The target was a Receptor L-domain domain-containing protein from Penicillium: MRIVSAWQKAVAKSDACSSSVTISSQSDADKLSSCDRLDGSITISSSINGLLTINNVEEIKGALIAEGVSELTNPFVPDLESVQGGITLSNLNSLTTITMDALSQVSSSVLITGNPQLKTLGFQDLEKVEGQWELAG

The starting binder was this nanobody, numbered sequentially along its chain: QVQLQESGGGLVQAGGSLRLSCAASGSISGIDIATWYRQAPGKQREWVATMFSNGKTLYASSVEGRFTLSRDNAKNTVYLQMNSLKPEDTAVYYCNLALDSQFYWGQGTQVTVSS

Here is the predicted structure of the unmutated complex.
């Protein structure tokens, strides 16, 4: 049984980290905690409400996207250091807080638009945006 | 009511310098984020530079090394020091400030760089 257990762990980790993910629940986000690097994009589904926590992910090779997720209040992504495909947080009617305090580099654009309740922006370490920076209420 | 006052634009020859100011007035606790944009005739508005509350700065690649953001928190003012100016820097420069969880735009200040 020892060999089967090791094989199962390797397969699960490889699959979870190698493709784009749509997060429809906190449980979906928790599955990414085995991935310090995600090869695809993360899309936050309109079914998410309140706080969404994405732990352990340090790099997204694709994009991080939330569009029209009317009940999302806080994407809490504390370990994220880089995003290659850009960040889009748009038309989020309940968004009050963005927490990405470890984020240092975005290799494309950061577009944060149409978020009427947004109060707190946690981009304390951000040093480089290769595309456009757009922040409008 | 919060108001923004932009100043410091003008006409300068290529290679010269200008310092833009964006001052916020009213009852505010501080500047959370300061961003400069610019728009040349016939072009879309483009990002120039951003400063966060902790003093971290971001620059568009077209101005990095030539432009420097700074601030005076006592005056609620952000400055854009523009050195080694080029004719392609000619534009109306707009200040956008995030103050107490609200976003405010200035009216714009013209910068003209002649060769």

Every structure and every effect on binding that I describe came from computational prediction, and none was measured.

## Mutant 1: positions 52 and 101

The way I saw it, Phe52→Gly + Ser101→Tyr in the binder was a loss for predicted binding. Phe52, in CDR2, had rested against the target's Phe123 and Trp133, and Ser101, in CDR3, against its Lys119. The mutant could not be placed reliably. Stripping away a hydrophobic ring may have hurt, but I could not separate that from adding the tyrosine.

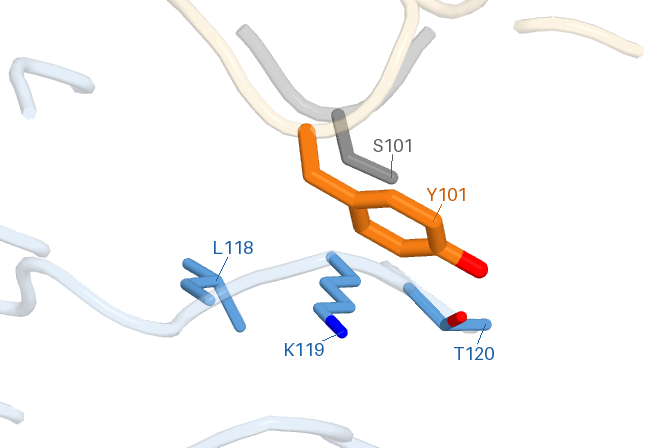
Ser101→Tyr laid onto the earlier pose, with the old side chain gray, the new one orange, and target Leu118, Lys119 and Thr120 blue. Here and below, any dashes link polar atoms that lie close in one sampled model; the text goes by what most predictions agree on, which may be fewer bonds.

## Mutant 2: position 53

Ser53→Glu was a predicted gain for binding, and this mutant became the incumbent, the design to beat. Neither side chain at this CDR2 position made lasting contact with the target, and the binder's framework Tyr37 lost its hydrogen bond to the backbone of target Leu135. The contacts did not explain the gain.

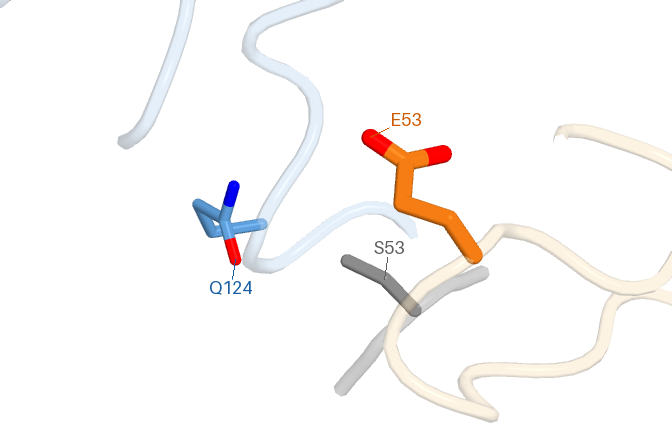
Ser53→Glu, shown with target Gln124.

## Mutant 3: positions 35 and 96

Carrying Thr35→Gln + Asn96→Arg, the modelled complex appeared far less stable than the incumbent. Thr35, in CDR1, had only grazed target Trp133, and Asn96, in CDR3, had grazed target Leu135. No dependable binding arrangement emerged afterwards. I suspected that one or both longer side chains crowded the interface.

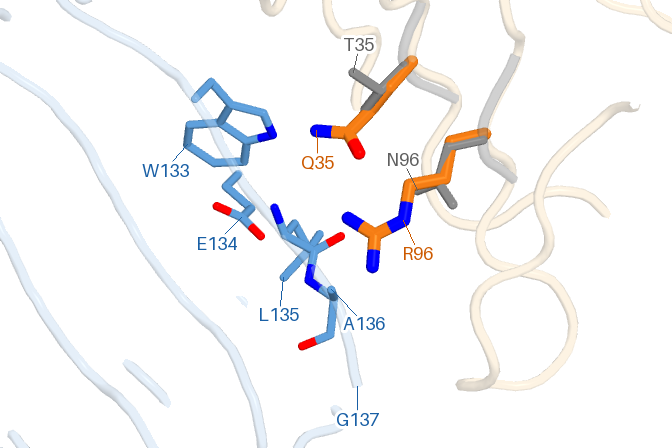
Thr35→Gln + Asn96→Arg laid onto the earlier pose, beside target Trp133 through Gly137.

## Mutant 4: position 52

As I read the prediction, Phe52→Tyr was a large loss for binding. The binder's phenylalanine had leaned on target Trp133, whereas the tyrosine mutant found no convincing fit. Tyrosine adds only a hydroxyl, so I inferred that this hydrophobic spot had little tolerance for extra length or a polar tip.

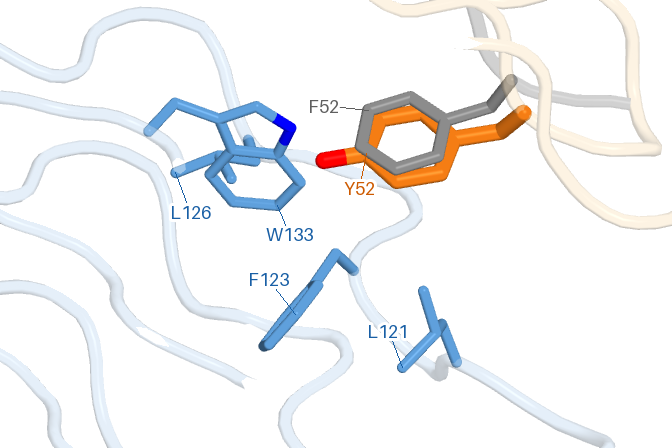
Phe52→Tyr among target Leu121, Phe123, Leu126 and Trp133.

## Mutant 5: position 58

Leu58→Tyr was a heavy loss for computed binding. Leu58, in CDR2, had nestled against the target's Leu126, Glu127 and Trp133, and with tyrosine the binder's placement became uncertain. A long, flat ring probably could not occupy the space that suited a branched aliphatic chain.

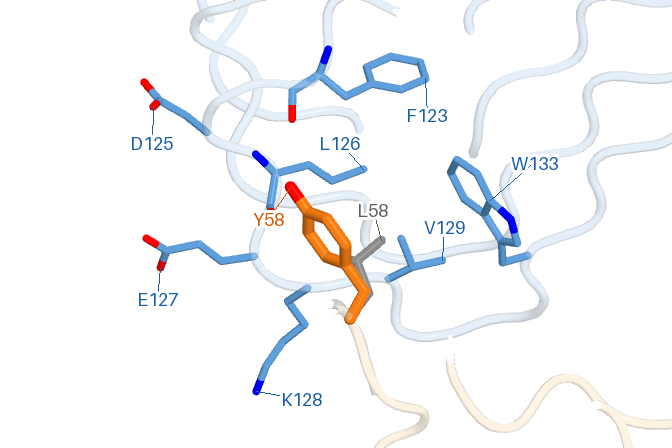
Leu58→Tyr laid onto the earlier pose, near target Leu126, Glu127 and Trp133.

## Mutant 6: position 54

With Asn54→Gln, the predicted complex appeared about as stable as the incumbent, so asparagine stayed. This CDR2 residue had brushed target Gln124, while glutamine kept no consistent contact. Nearby, binder Lys56 gained a hydrogen bond to the backbone of target Leu126, without any clear net benefit.

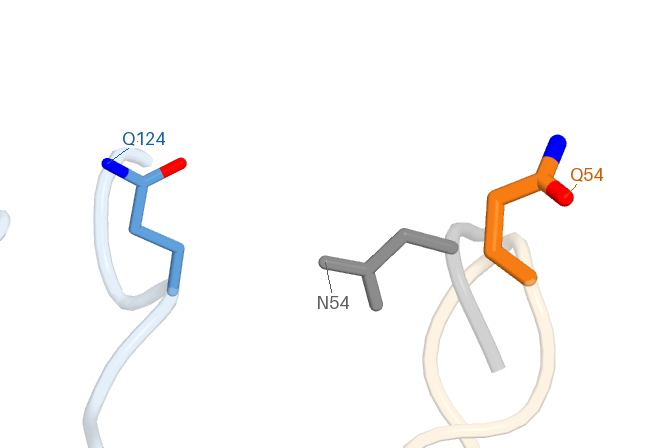
Asn54→Gln, shown with target Gln124.

## Mutant 7: position 58

To my eye, Leu58→Gly was a major loss for predicted binding. Glycine left no side chain to meet the target's Leu126, Glu127 and Trp133, and the binder had no well-defined position. Taken with the tyrosine result, this suggested that the space needed filling, and with a particular shape.

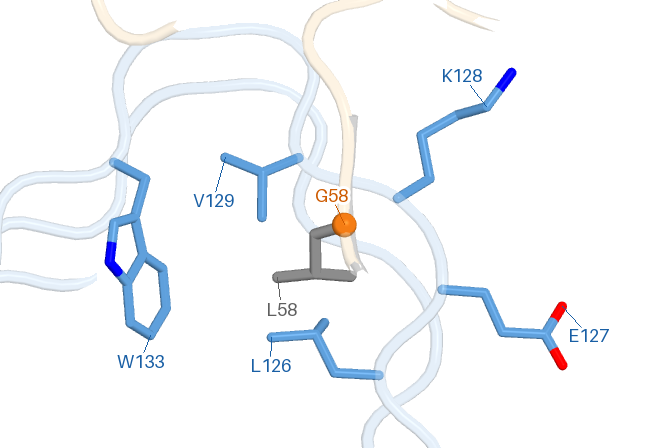
Leu58→Gly laid onto the earlier pose, near target Leu126 through Val129 and Trp133.

## Mutant 8: position 98

Ala98→Phe was a gain for modelled binding and was carried forward. The CDR3 alanine had made no sustained contact, but phenylalanine reached the target's Lys119 and Leu121, plausibly covering nonpolar surface that a methyl group could not.

Elsewhere in the binder, Tyr37 recovered its hydrogen bond to the backbone of target Leu135, Arg45 formed a salt bridge with target Glu134, and Ser101 settled against target Lys119.

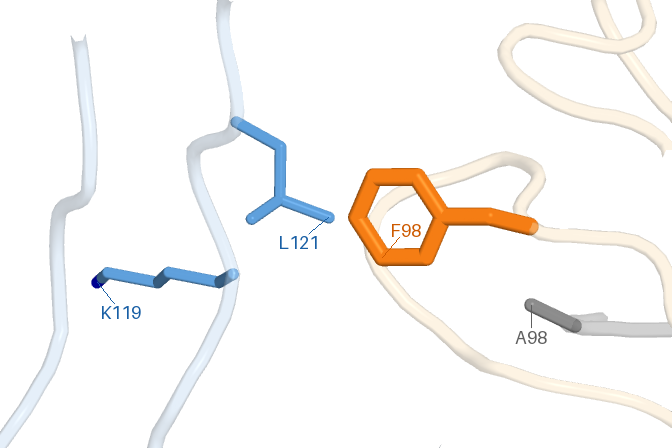
Ala98→Phe beside target Lys119 and Leu121.

## Mutant 9: position 96

Carrying Asn96→Val, the computed complex appeared roughly as stable as the incumbent, and the change was not kept. The binder's asparagine had just skimmed target Leu135, and valine made no persistent contact. Apparently that light touch contributed little.

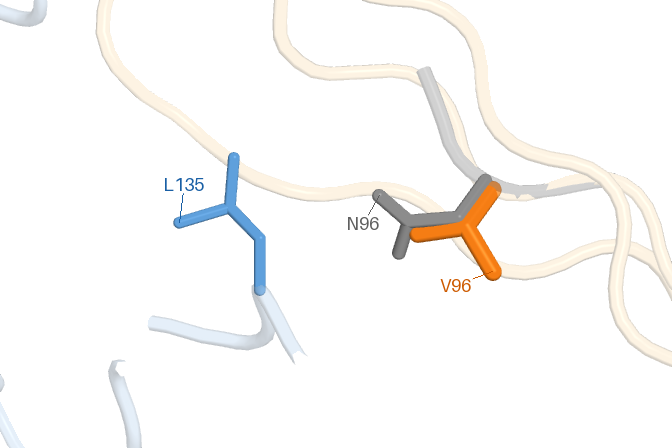
Asn96→Val, shown with target Leu135.

## Mutant 10: position 58

The way I saw it, Leu58→Pro was a severe loss for predicted binding. The binder's leucine had sat firmly against target Leu126 and Glu127, while proline only brushed target Glu127 and Val129. A new contact between binder Lys56 and target Glu127 did not compensate. Proline likely lacked leucine's reach, and may also have strained the backbone.

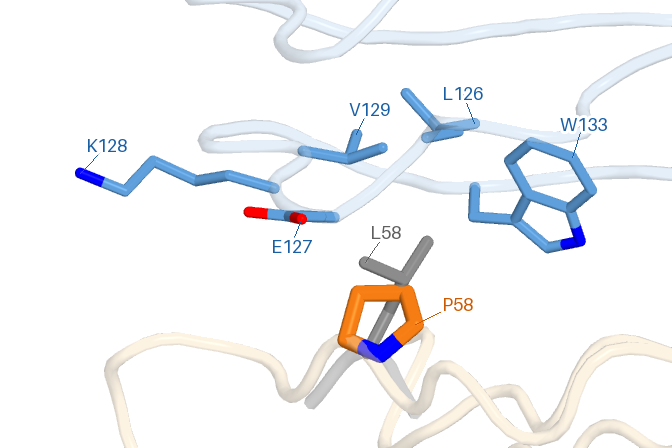
Leu58→Pro near target Leu126 through Val129 and Trp133.

## Mutant 11: position 35

Thr35→Val was essentially binding-neutral in the prediction, so threonine remained. Valine, similar in shape but nonpolar, turned a glancing contact with target Trp133 into real packing. Meanwhile, binder Thr50 lost its hydrogen bond to that same tryptophan, and the two effects may have cancelled.

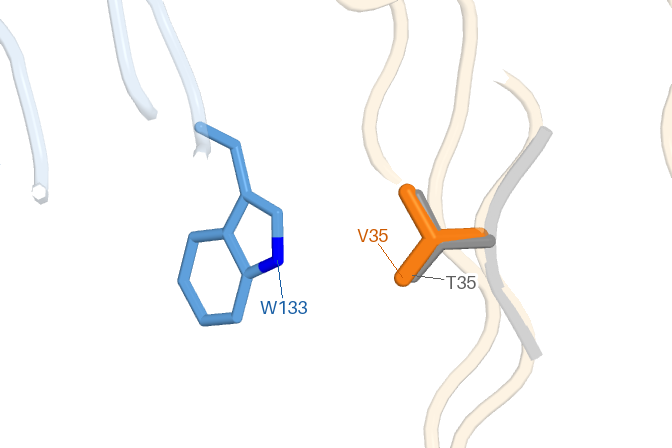
Thr35→Val beside target Trp133.

## Mutant 12: positions 96 and 98

With Asn96→Arg + Phe98→Met, the modelled complex appeared much less stable than the incumbent. Arginine pressed against target Ala136, where asparagine had grazed target Leu135, and methionine retained phenylalanine's contacts with target Lys119 and Leu121. Those contacts offered no clear explanation. Arg96 had now featured in two large losses, which made me suspicious, but it was never tested alone.

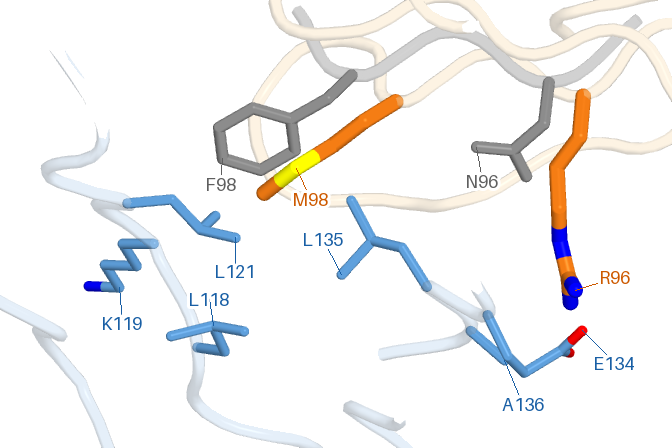
Asn96→Arg + Phe98→Met, with target residues including Lys119, Leu121, Leu135 and Ala136.

## Mutant 13: positions 56 and 103

As I read it, Lys56→Arg + Phe103→His was a gain for predicted binding, and both changes joined the incumbent. In CDR2, lysine had only skirted the target loop from Gln124 to Glu127. Arginine hydrogen-bonded to that loop's Gln124 backbone, lay against its Asp125 and Leu126, and formed a salt bridge with its Glu127.

In CDR3, histidine preserved phenylalanine's packing against target Leu135, Ala136 and Gly137, adding a hydrogen bond to the Gly137 backbone. Binder Asn54 also gained a hydrogen bond to target Gln124, and binder Phe98 reached target Leu135. Arginine's broad, charged tip seemed suited to the acidic loop, and histidine's polar ring to the backbone, but neither could take sole credit.

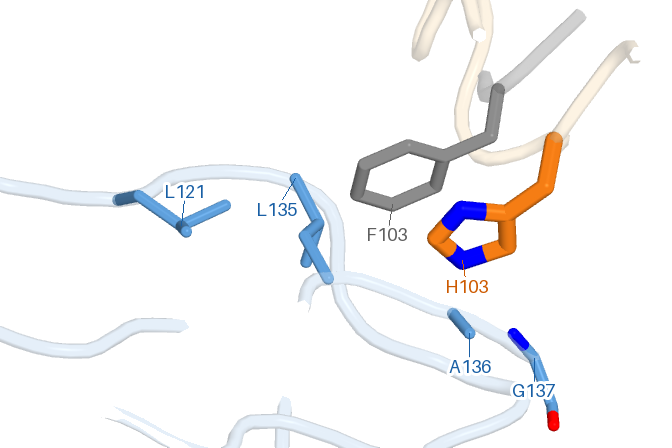
Phe103→His beside target Leu121, Leu135, Ala136 and Gly137.

## Mutant 14: position 52

Phe52→Leu was a computed gain for binding and was kept. Leucine held on to target Trp133 while exchanging target Phe123 for Leu126. Binder Arg56 gave up its packing against target Leu126 and gained a salt bridge with target Asp125, while binder Asn54 lost a hydrogen bond to target Gln124. Recalling the glycine and tyrosine mutants, I inferred that this position preferred a medium-sized, fully nonpolar side chain.

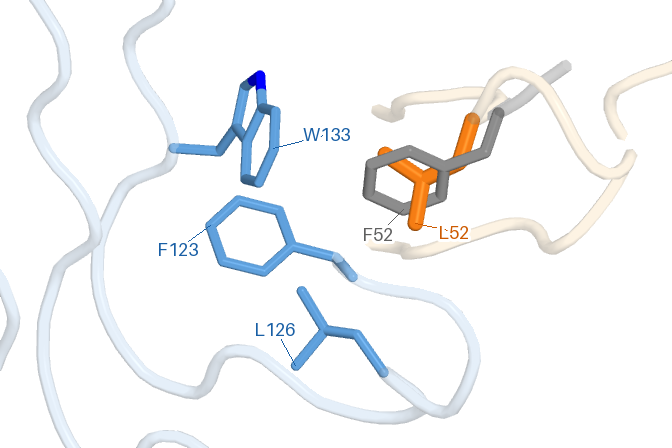
Phe52→Leu among target Phe123, Leu126 and Trp133.

## Mutant 15: positions 35 and 56

Carrying Thr35→Lys + Arg56→Leu, the predicted complex appeared far less stable than the incumbent. Binder Thr35 had both packed against and hydrogen-bonded to target Trp133. Binder Arg56 had bonded to the target's Gln124 backbone and paired with its Asp125 and Glu127. The mutant had no trustworthy placement. Removing those salt bridges, forcing a long, charged chain against the tryptophan, or both could have been responsible.

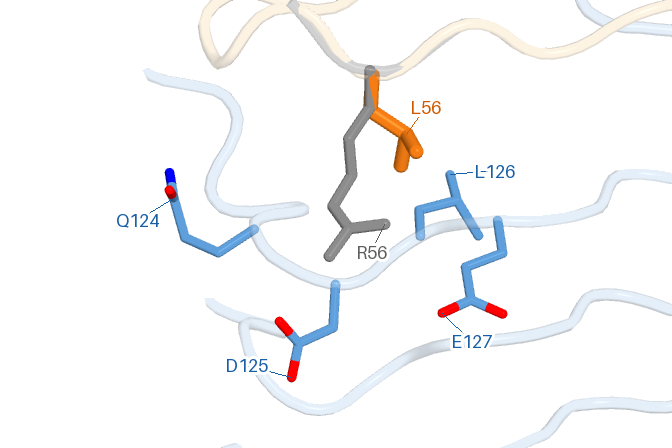
Arg56→Leu laid onto the earlier pose, beside target Gln124 through Glu127.

## What the predictions favored

The best design was mutant 14, which carried Phe52→Leu + Ser53→Glu + Lys56→Arg + Ala98→Phe + Phe103→His. It was predicted to bind far better than the starting nanobody, through a confidently modelled interface.

Its sequence was: QVQLQESGGGLVQAGGSLRLSCAASGSISGIDIATWYRQAPGKQREWVATMLENGRTLYASSVEGRFTLSRDNAKNTVYLQMNSLKPEDTAVYYCNLFLDSQHYWGQGTQVTVSS

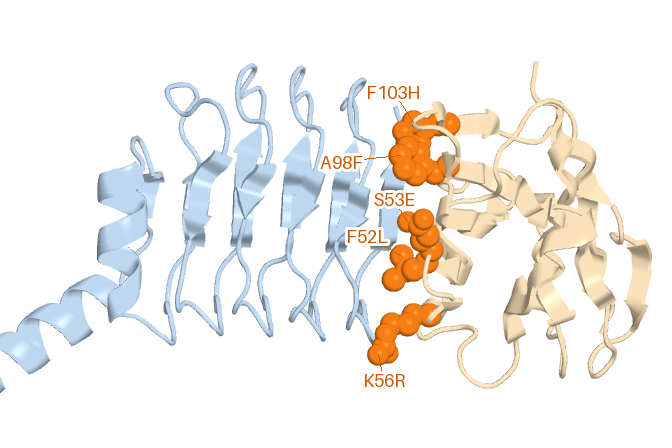
The whole final complex, with the target pale blue, the binder pale orange, and side chains that differ from the start as orange spheres.

The predictions favored a snug fit around target Trp133, supplied by the binder's Trp47, Leu52 and Leu58, with hydrogen bonds from its Thr35 and Thr50. Over target Leu121 and Leu135, they favored hydrophobic cover from binder Ile33 and Phe98.

Polar contacts completed the interface. Binder Arg56 offered a positive charge to target Asp125 and Glu127, and binder Glu64 paired with target Lys128. The binder's Tyr37, Asn54, Ser101 and His103 hydrogen-bonded to the target backbone at Leu135, Gln124, Leu118 and Gly137, respectively. Binder Glu53 helped for reasons the contacts did not reveal.

In the binder, the predictions argued against tyrosine at 52 and against tyrosine, glycine or proline at 58. Less certainly, because these came only in paired changes, they discouraged glycine at 52, glutamine or lysine at 35, leucine at 56 and arginine at 96. Above all, they favored leucine-sized side chains beside the target's tryptophan, an aromatic ring at 98, and an arginine facing the acidic loop.